Researcher: The surface this nanobody covers is a patch of helices, with neighbouring loops and a strand, on a dinitrogenase iron-molybdenum cofactor biosynthesis domain-containing protein from Shuttleworthia.

The target is: MPDRRIPMGLNYVAVTYDAGKPIPRFEKASYFNIYYVKAGKYSHGQMLSTLDIPADQLVDQLTAMRIKRVIARDFAPKSMALLRKAGIEFYGFSGGTDAAIAAYTRGELSPL

The starting binder is: QVQLVESGGGLVQAGGSLRLSCVVSGSYSNVIAMGWYRQAPGKQRELVAAILSNGLTYYVDSVKGRFTISKDNAKKTVYLQMNSLKPEDTADYFCNLQLREDGVKDVWGQGTQVTVSS

Structure prediction before any mutation:
């Protein structure tokens, strides 16, 4: 088949991250931790700096990376509107990064 | 109407380097990002590298440290410097422009073939 397929959204999930703390609010995170999720398993990929990036640019960052799912402690209303418009599902979680991605991978989180 | 034209592909020995260029022509605004994607035979097109309008860059893990994306706004050109090439980098490489138009709109180039021989 030639290259008629559009880029598939990959099974990547971004999780907000502050070292030594529970996952932060979407707008206040220092990093995104990027995970690959497939068949009920996950593996850690990259960590990307998000320090001092406004919410609209955070959403553009996810869009440019083809990331369609993000987990944070919570989200401001403006961020939720931007994420919905960009077609990105978003999830709330209280706890650490590993717990968040594990709960997501087990199907225990529902999108907001 | 926006057009993307890639160049710089070719045949190279493993360990070698290539520099891809993508020239953007036409009228456009509200750029989210520019990027390079690749597609090997029988595989899905995958993101290789992206550069956002604010200058932030992203690379897929398999090319980190070997590839560098950059742009020249005056020339409306985005580049991919590919060093330490491996046979698994063999693919058609496509330039992409993401525009903010009531959502996200993708514009694609025609592609340029990169073949890395062992």
């Amino acid at each position: 088949m030639p290259d008629r397929r559009i880029p598939m959204g990959l099974n990547y999930v971004a999780v907000t991250y502050d070292a030594g703390k529970p996952i932060p609010r979407f707008e206040k995170a220092s990093y995104f931790n990027i995970y690959y999720v497939k068949a009920g398993k996950y593996s850690h990929g990259q960590m990307l700096s998000t320090l001092d990036i406004p919410a609209d640019q955070l959403v553009d960052q996810l869009t440019a990376m083809r990331i369609k799912r993000v987990i944070a402690r919570d989200f401001a209303p403006k961020s939720m509107a931007l994420l919905r418009k960009a077609g990105i599902e978003f999830y709330g979680f209280s706890g650490g990064t590993d717990a968040a991605i594990a709960a997501y991978t087990r199907g225990e989180l529902s999108p907001l | 109407q926006v057009q993307l034209v890639e160049s710089g592909g070719g045949l190279v020995q493993a360990g070698g380097s290539l520099r891809l260029s993508c020239v953007v022509s036409g009228s456009y605004s509200n750029v989210i990002a520019m990027g390079w994607y690749r597609q090997a035979p029988g595989k899905q097109r995958e993101l290789v590298a992206a550069i956002l309008s604010n200058g932030l860059t992203y690379y897929v893990d398999s090319v980190k440290g070997r590839f560098t994306i950059s742009k020249d706004n005056a020339k409306k050109t985005v580049y991919l410097q590919m060093n330490s090439l491996k046979p698994e980098d063999t693919a058609d490489y496509f330039c992409n422009l993401q525009l903010r138009e009531d959502g996200v709109k993708d514009v694609w180039g025609q592609g340029t073939q990169v073949t890395v021989s062992s």

Modeller: All structures and outcomes here are computed predictions, not measurements. Numbering runs sequentially along each chain, without an antibody scheme, and residues are the binder's unless I assign them to the target.

Researcher: What happens with asparagine in place of Leu56 and glutamate in place of Gln98?

Modeller: The modelled interface deteriorates sharply, leaving no reliable pose. Leu56 only grazes the target, but Gln98 hydrogen-bonds to the backbone of target Thr63. Glutamate lacks the amide's hydrogen-bond donor, which may matter.

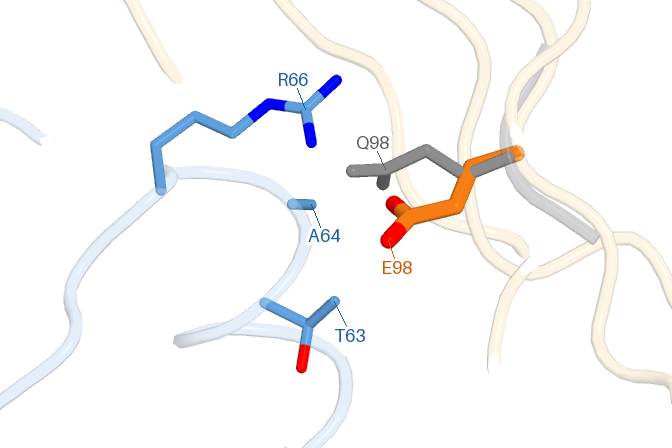
Glutamate in place of Gln98 near target Thr63 and Arg66, with the old side chain gray, the new orange and the target blue. Each close-up shows one of several predicted models, with close polar atoms joined by dashes; the text goes by what most predictions agree on, which may be fewer bonds.

Researcher: And histidine in place of Tyr58, aspartate in place of Tyr59 and alanine in place of Asp106?

Modeller: A large predicted loss, with no dependable placement. Tyr58 lies against target Gln46, Leu48 and Met65, while Tyr59 makes a backbone hydrogen bond to that glutamine. Histidine offers less packing surface, and alanine cannot keep Asp106's salt bridge to target Arg66.

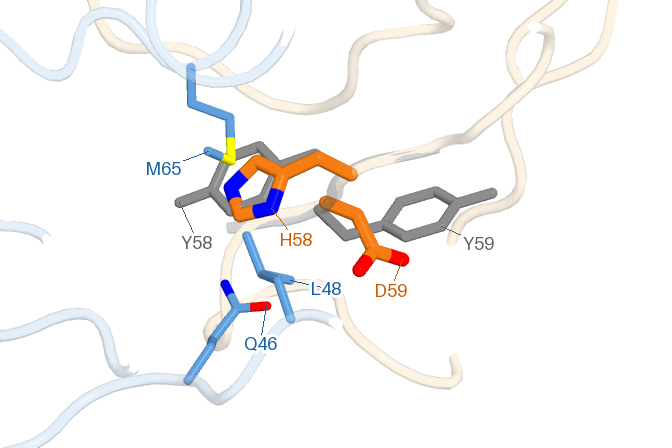
Histidine in place of Tyr58 and aspartate in place of Tyr59, near target Gln46 and Met65.

Researcher: What about arginine in place of Ile32 and serine in place of Tyr58?

Modeller: The predicted loss is large. Arg32 turns packing against target Asp60 into a salt bridge, but Ser58 scarcely reaches target Leu48 and Met65, and the binder shifts. Losing the ring may outweigh the new charge pair.

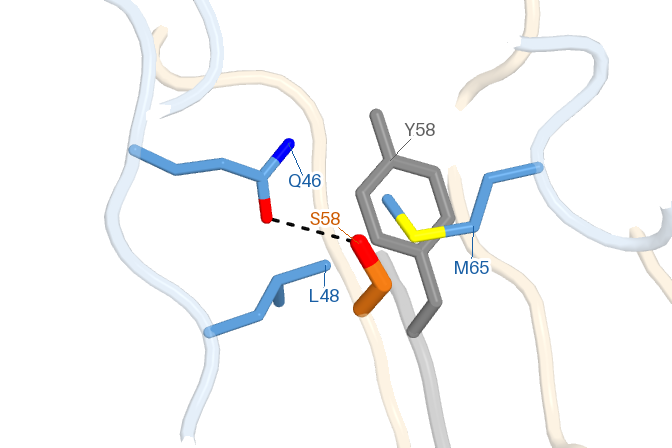
Serine in place of Tyr58, near target Leu48 and Met65.

Researcher: Isoleucine in place of Leu52, aspartate in place of Asn54 and phenylalanine in place of Leu56?

Modeller: This candidate's modelled interface deteriorates badly, and its pose is uncertain. Leu52 rests on target Asp60, Gln61 and Ala64, and Asn54 hydrogen-bonds to target Gln57. Another acid near the target's aspartates may be unwelcome.

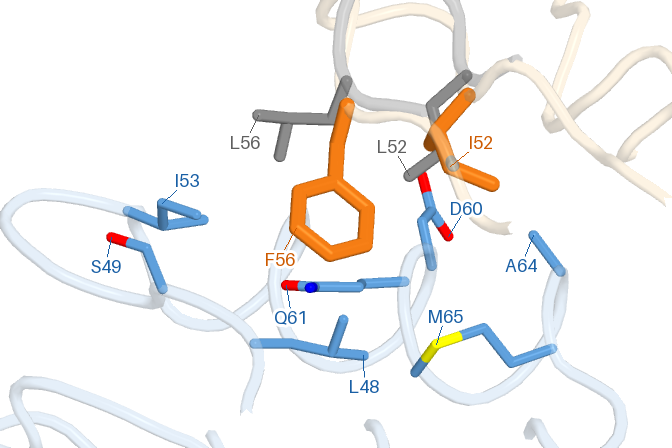
Isoleucine in place of Leu52 and phenylalanine in place of Leu56, near target Ile53 and Gln61.

Researcher: Take leucine in place of Tyr58, tyrosine in place of Arg100, aspartate in place of Val104 and glutamate in place of Asp106.

Modeller: A steep predicted loss, without a settled pose. Tyrosine cannot reproduce Arg100's salt bridge to target Asp60, and aspartate puts charge where Val104 meets target Thr63.

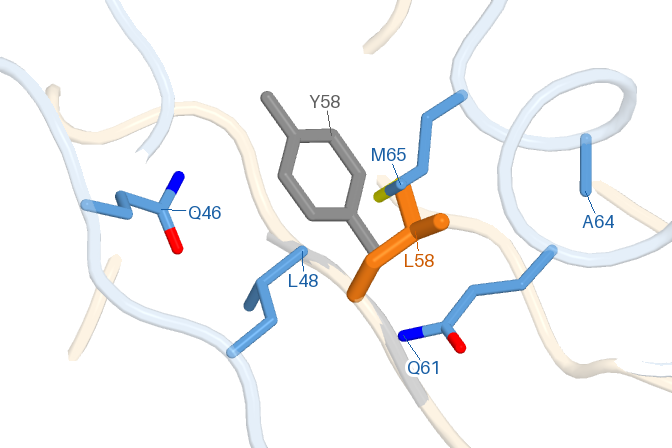
Leucine in place of Tyr58, near target Leu48 and Met65.

Researcher: How about asparagine in place of Ala50, isoleucine in place of Leu52, and glutamate in place of both Leu56 and Asp106?

Modeller: The modelled interface deteriorates greatly, so the start remains the best design so far. No trustworthy pose emerges. Ala50 and Leu56 skim target Ala64 and Ile53 respectively, nonpolar spots that may suit polar replacements poorly.

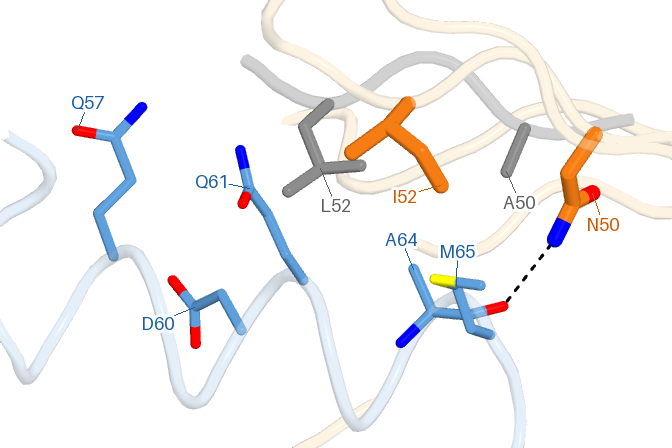
Isoleucine in place of Leu52 and asparagine in place of Ala50, near target Gln61 and Ala64.

Researcher: And tryptophan in place of Leu56 with arginine in place of Tyr59?

Modeller: The modelled interface improves, and both mutations carry forward. Where leucine hardly touches, Trp56 packs against target Gln61 and Met65, suggesting that its broad ring fills spare room. Arg59 keeps the backbone hydrogen bond to target Gln46, which needs no particular side chain.

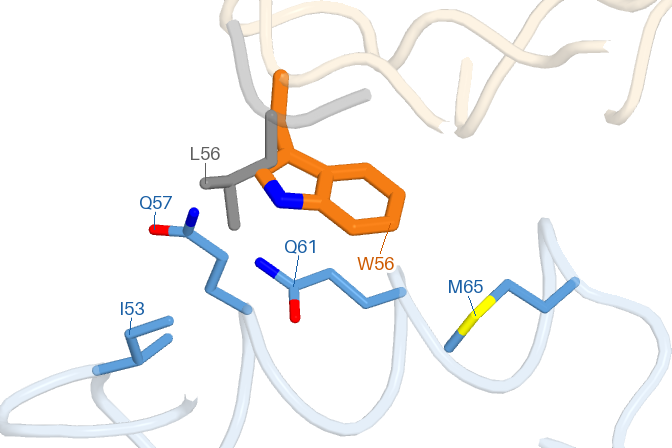
Tryptophan in place of Leu56, near target Gln61 and Met65.

Researcher: Asparagine in place of Leu52, methionine in place of Tyr58 and tryptophan in place of Val104?

Modeller: A large predicted loss against the new best design so far, with placement unresolved. Asparagine makes a packing position polar, methionine lacks Tyr58's ring and hydroxyl, and tryptophan may crowd target Thr63.

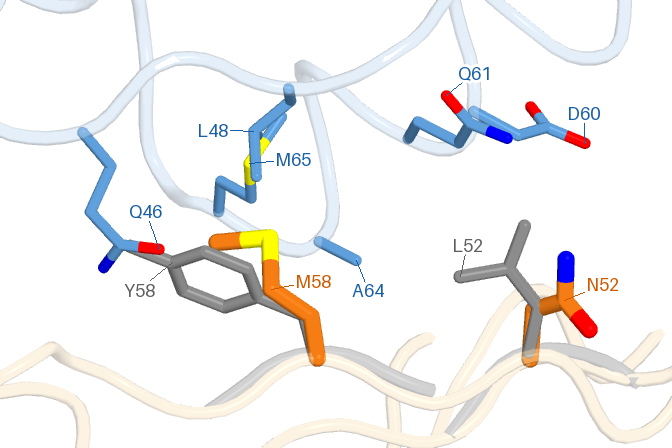
Methionine in place of Tyr58 and asparagine in place of Leu52, near target Gln61 and Met65.

Researcher: Consider isoleucine in place of Tyr58, glycine in place of Asn96, serine in place of Asp102 and leucine in place of Gly103.

Modeller: The modelled interface deteriorates severely, and no pose is convincing. Both Tyr58's ring and the Asn96 side chain that hydrogen-bonds to target Arg66 disappear. Asp102 and Gly103 have only glancing contact with target Lys85 to lose.

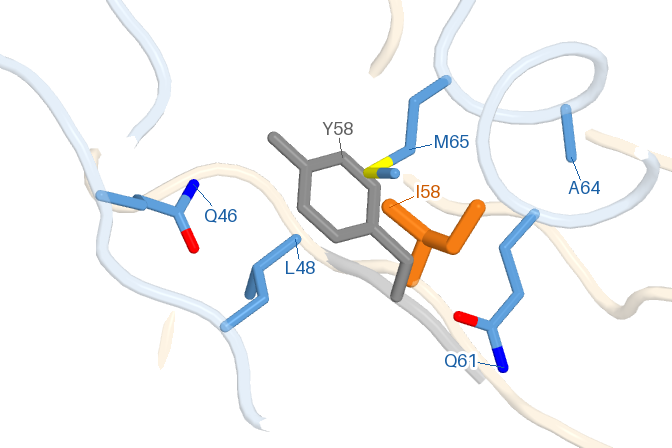
Isoleucine in place of Tyr58, near target Leu48 and Met65.

Researcher: What about aspartate in place of Tyr58 and leucine in place of Gln98?

Modeller: Another heavy predicted loss, with no reliable pose. Aspartate probably suits the target's nonpolar Leu48 and Met65 poorly, and leucine cannot make Gln98's hydrogen bond to target Thr63.

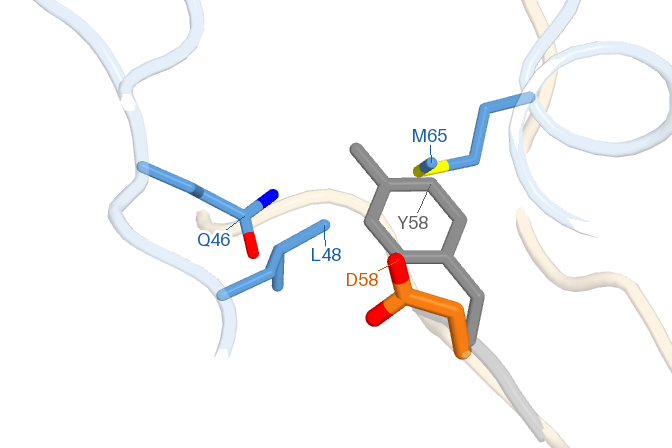
Aspartate in place of Tyr58, near target Leu48 and Met65.

Researcher: Valine in place of Ile32, isoleucine in place of Leu52 and serine in place of Asn54?

Modeller: A predicted gain, and all three stay. Val32 and Ile52 preserve their predecessors' contacts. Ser54 keeps the hydrogen bond to target Gln57, adds a backbone one and meets target Pro54, while Ser53 also bonds to that glutamine. Smaller side chains may let the loops settle closer, although Tyr58 loses contact with target Gln46.

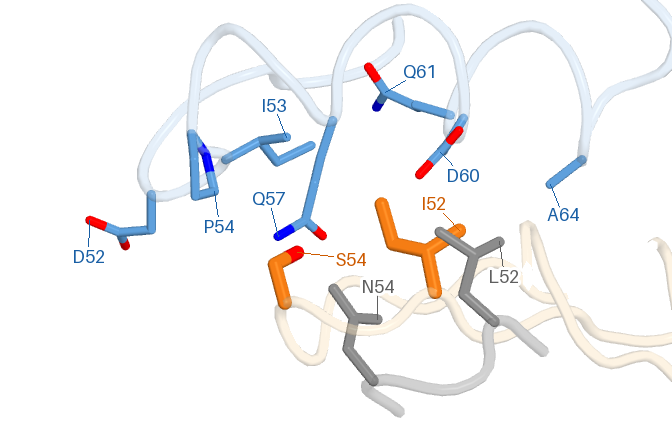
Isoleucine in place of Leu52 and serine in place of Asn54, near target Pro54, Gln57 and Asp60.

Researcher: And leucine in place of Tyr58 with valine in place of Asn96?

Modeller: The modelled interface deteriorates markedly. Leu58 still reaches target Met65, but Val96 only brushes target Arg66, without asparagine's hydrogen bond. Ser53's bond to target Gln57 also goes. Either mutation could be responsible.

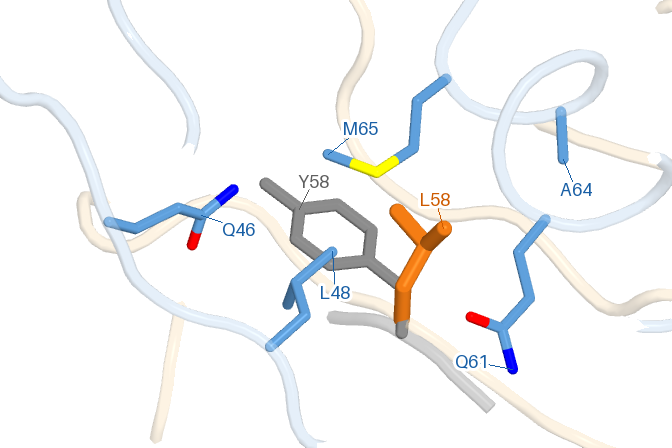
Leucine in place of Tyr58, near target Ala64 and Met65.

Researcher: Take tyrosine in place of Ile52, arginine in place of Gly103 and glutamate in place of Asp106.

Modeller: The predicted loss is large and the pose undetermined. Tyrosine may be too bulky where Ile52 meets target Asp60 and Gln61, arginine may repel target Lys85, and the longer glutamate may misalign the bridge to target Arg66.

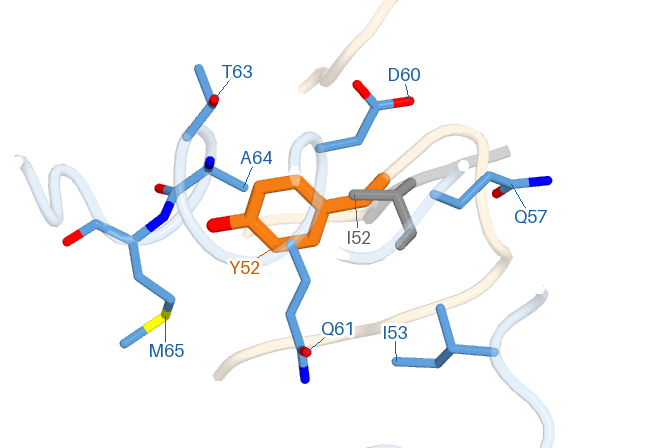
Tyrosine in place of Ile52, near target Asp60 and Gln61.

Researcher: How about glutamine in place of Ser53, isoleucine in place of both Gln98 and Leu99, and tyrosine in place of Gly103?

Modeller: The modelled interface improves, making this the best design so far. Tyr103 lies against target Lys85, which glycine hardly reaches, and Val104 gains a backbone-to-backbone hydrogen bond with that lysine. Arg100 adds packing against target Leu82. These additions plausibly outweigh the hydrogen bonds lost at positions 53 and 98. Ile98 still contacts target Thr63, while position 99 has no steady contact before or after.

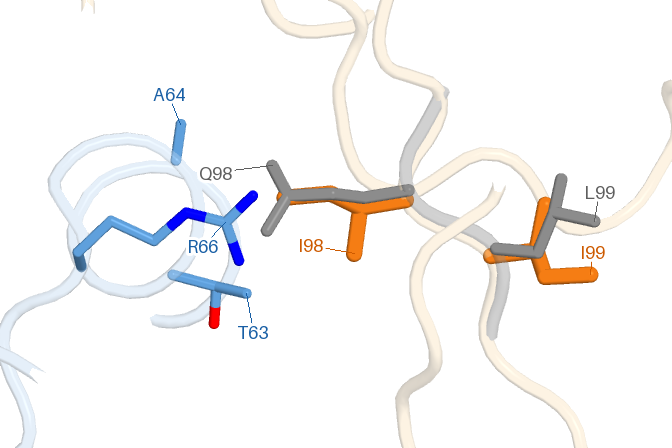
Isoleucine in place of both Gln98 and Leu99, with target Thr63 and Arg66.

Researcher: Phenylalanine in place of Ile52, glutamate in place of Asn96 and serine in place of Val104?

Modeller: A major predicted loss, with no clear placement. Phenylalanine may overfill Ile52's site, glutamate alters a partner of target Arg66, and serine offers less than valine for packing against target Lys85 and Ala86.

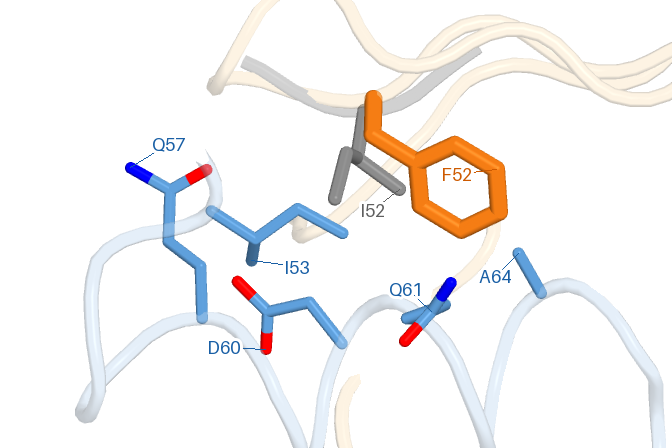
Phenylalanine in place of Ile52, near target Ile53, Asp60 and Gln61.

Researcher: Consider isoleucine in place of Val32, phenylalanine in place of Ile52 and asparagine in place of Ser54.

Modeller: The modelled interface deteriorates sharply, leaving the pose in doubt. Two mutations restore starting residues already tolerated beside target Asp60 and Gln57, so the ring at 52 is the likeliest cause.

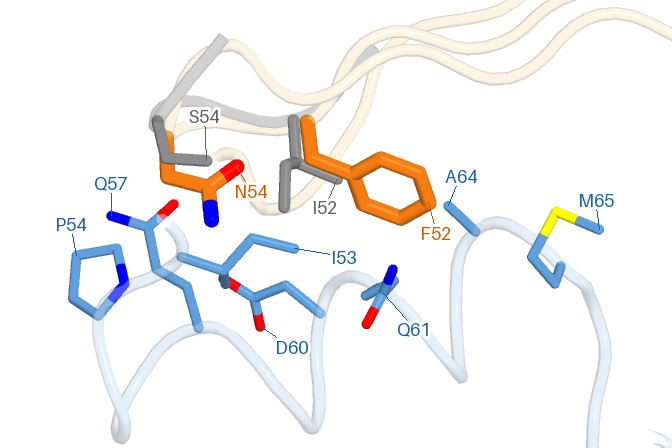
Phenylalanine in place of Ile52 and asparagine in place of Ser54, near target Gln57 and Asp60.

Researcher: What about arginine in place of Tyr58, histidine in place of Asn96, phenylalanine in place of Arg100 and asparagine in place of Asp106?

Modeller: A large predicted loss, in a different pose. Arg58 pairs with target Asp52, and Phe100 rests on target Tyr12 and Met65. That apparently cannot replace the salt bridges to target Asp60 and Arg66, and His96 and Asn106 find no steady partner.

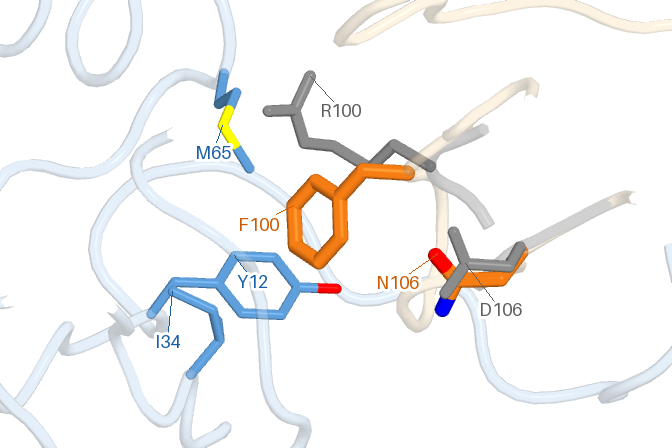
Phenylalanine in place of Arg100 and asparagine in place of Asp106, with target Tyr12 and Met65.

Researcher: And alanine in place of Ser54, phenylalanine in place of Tyr103 and proline in place of Asp106?

Modeller: The modelled interface deteriorates greatly, with no dependable pose. Hydroxyls disappear from the residues contacting target Gln57 and Lys85, but proline may matter more, removing the charge that pairs with target Arg66 and constraining the backbone.

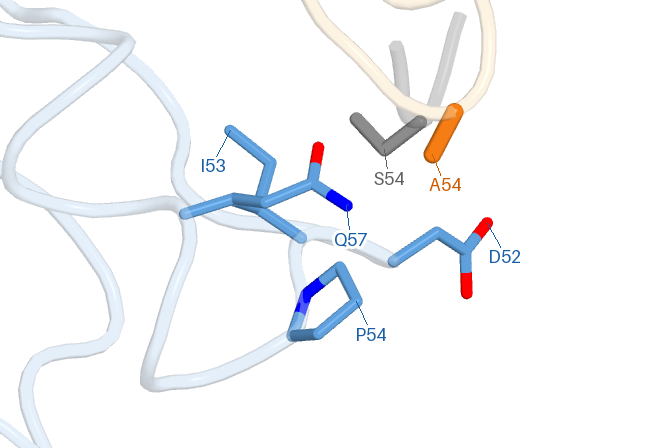
Alanine in place of Ser54, near target Pro54 and Gln57.

Researcher: Which candidate is best overall?

Modeller: The one combining Val32, Ile52, Gln53, Ser54, Trp56, Arg59, Ile98, Ile99 and Tyr103, a large predicted gain over the start.

Its sequence is: QVQLVESGGGLVQAGGSLRLSCVVSGSYSNVVAMGWYRQAPGKQRELVAAIIQSGWTYRVDSVKGRFTISKDNAKKTVYLQMNSLKPEDTADYFCNLIIREDYVKDVWGQGTQVTVSS

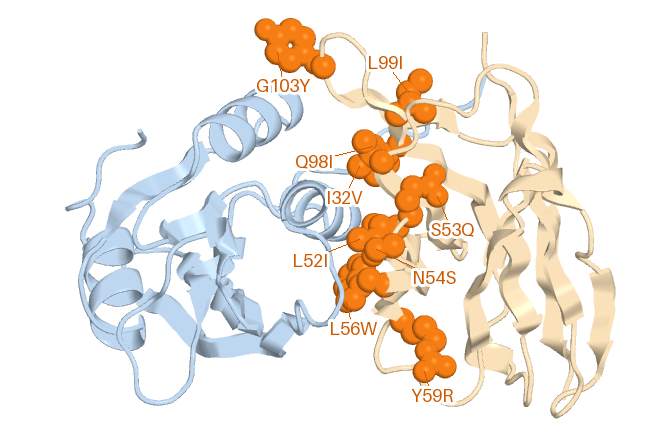
The final complex, with the target pale blue, the binder pale orange and side chains that differ from the start as orange spheres.

Researcher: What does this target want from a binder?

Modeller: The predictions favor compact aliphatic side chains at 32, 52 and 98 against the target helix bearing Asp60 and Thr63, and a small serine at 54 beside target Gln57. Aromatic rings suit 56 and 58, over target Met65, and 103, against target Lys85, where Val104 also packs. Arg100 pairs with target Asp60, while Tyr37, Asn96 and Asp106 hold target Arg66.

Mutations always come in groups here, so individual preferences are inferences. Still, the predictions favor keeping Tyr58 and those polar partners, and avoiding rings at 52 or new acids at packing positions.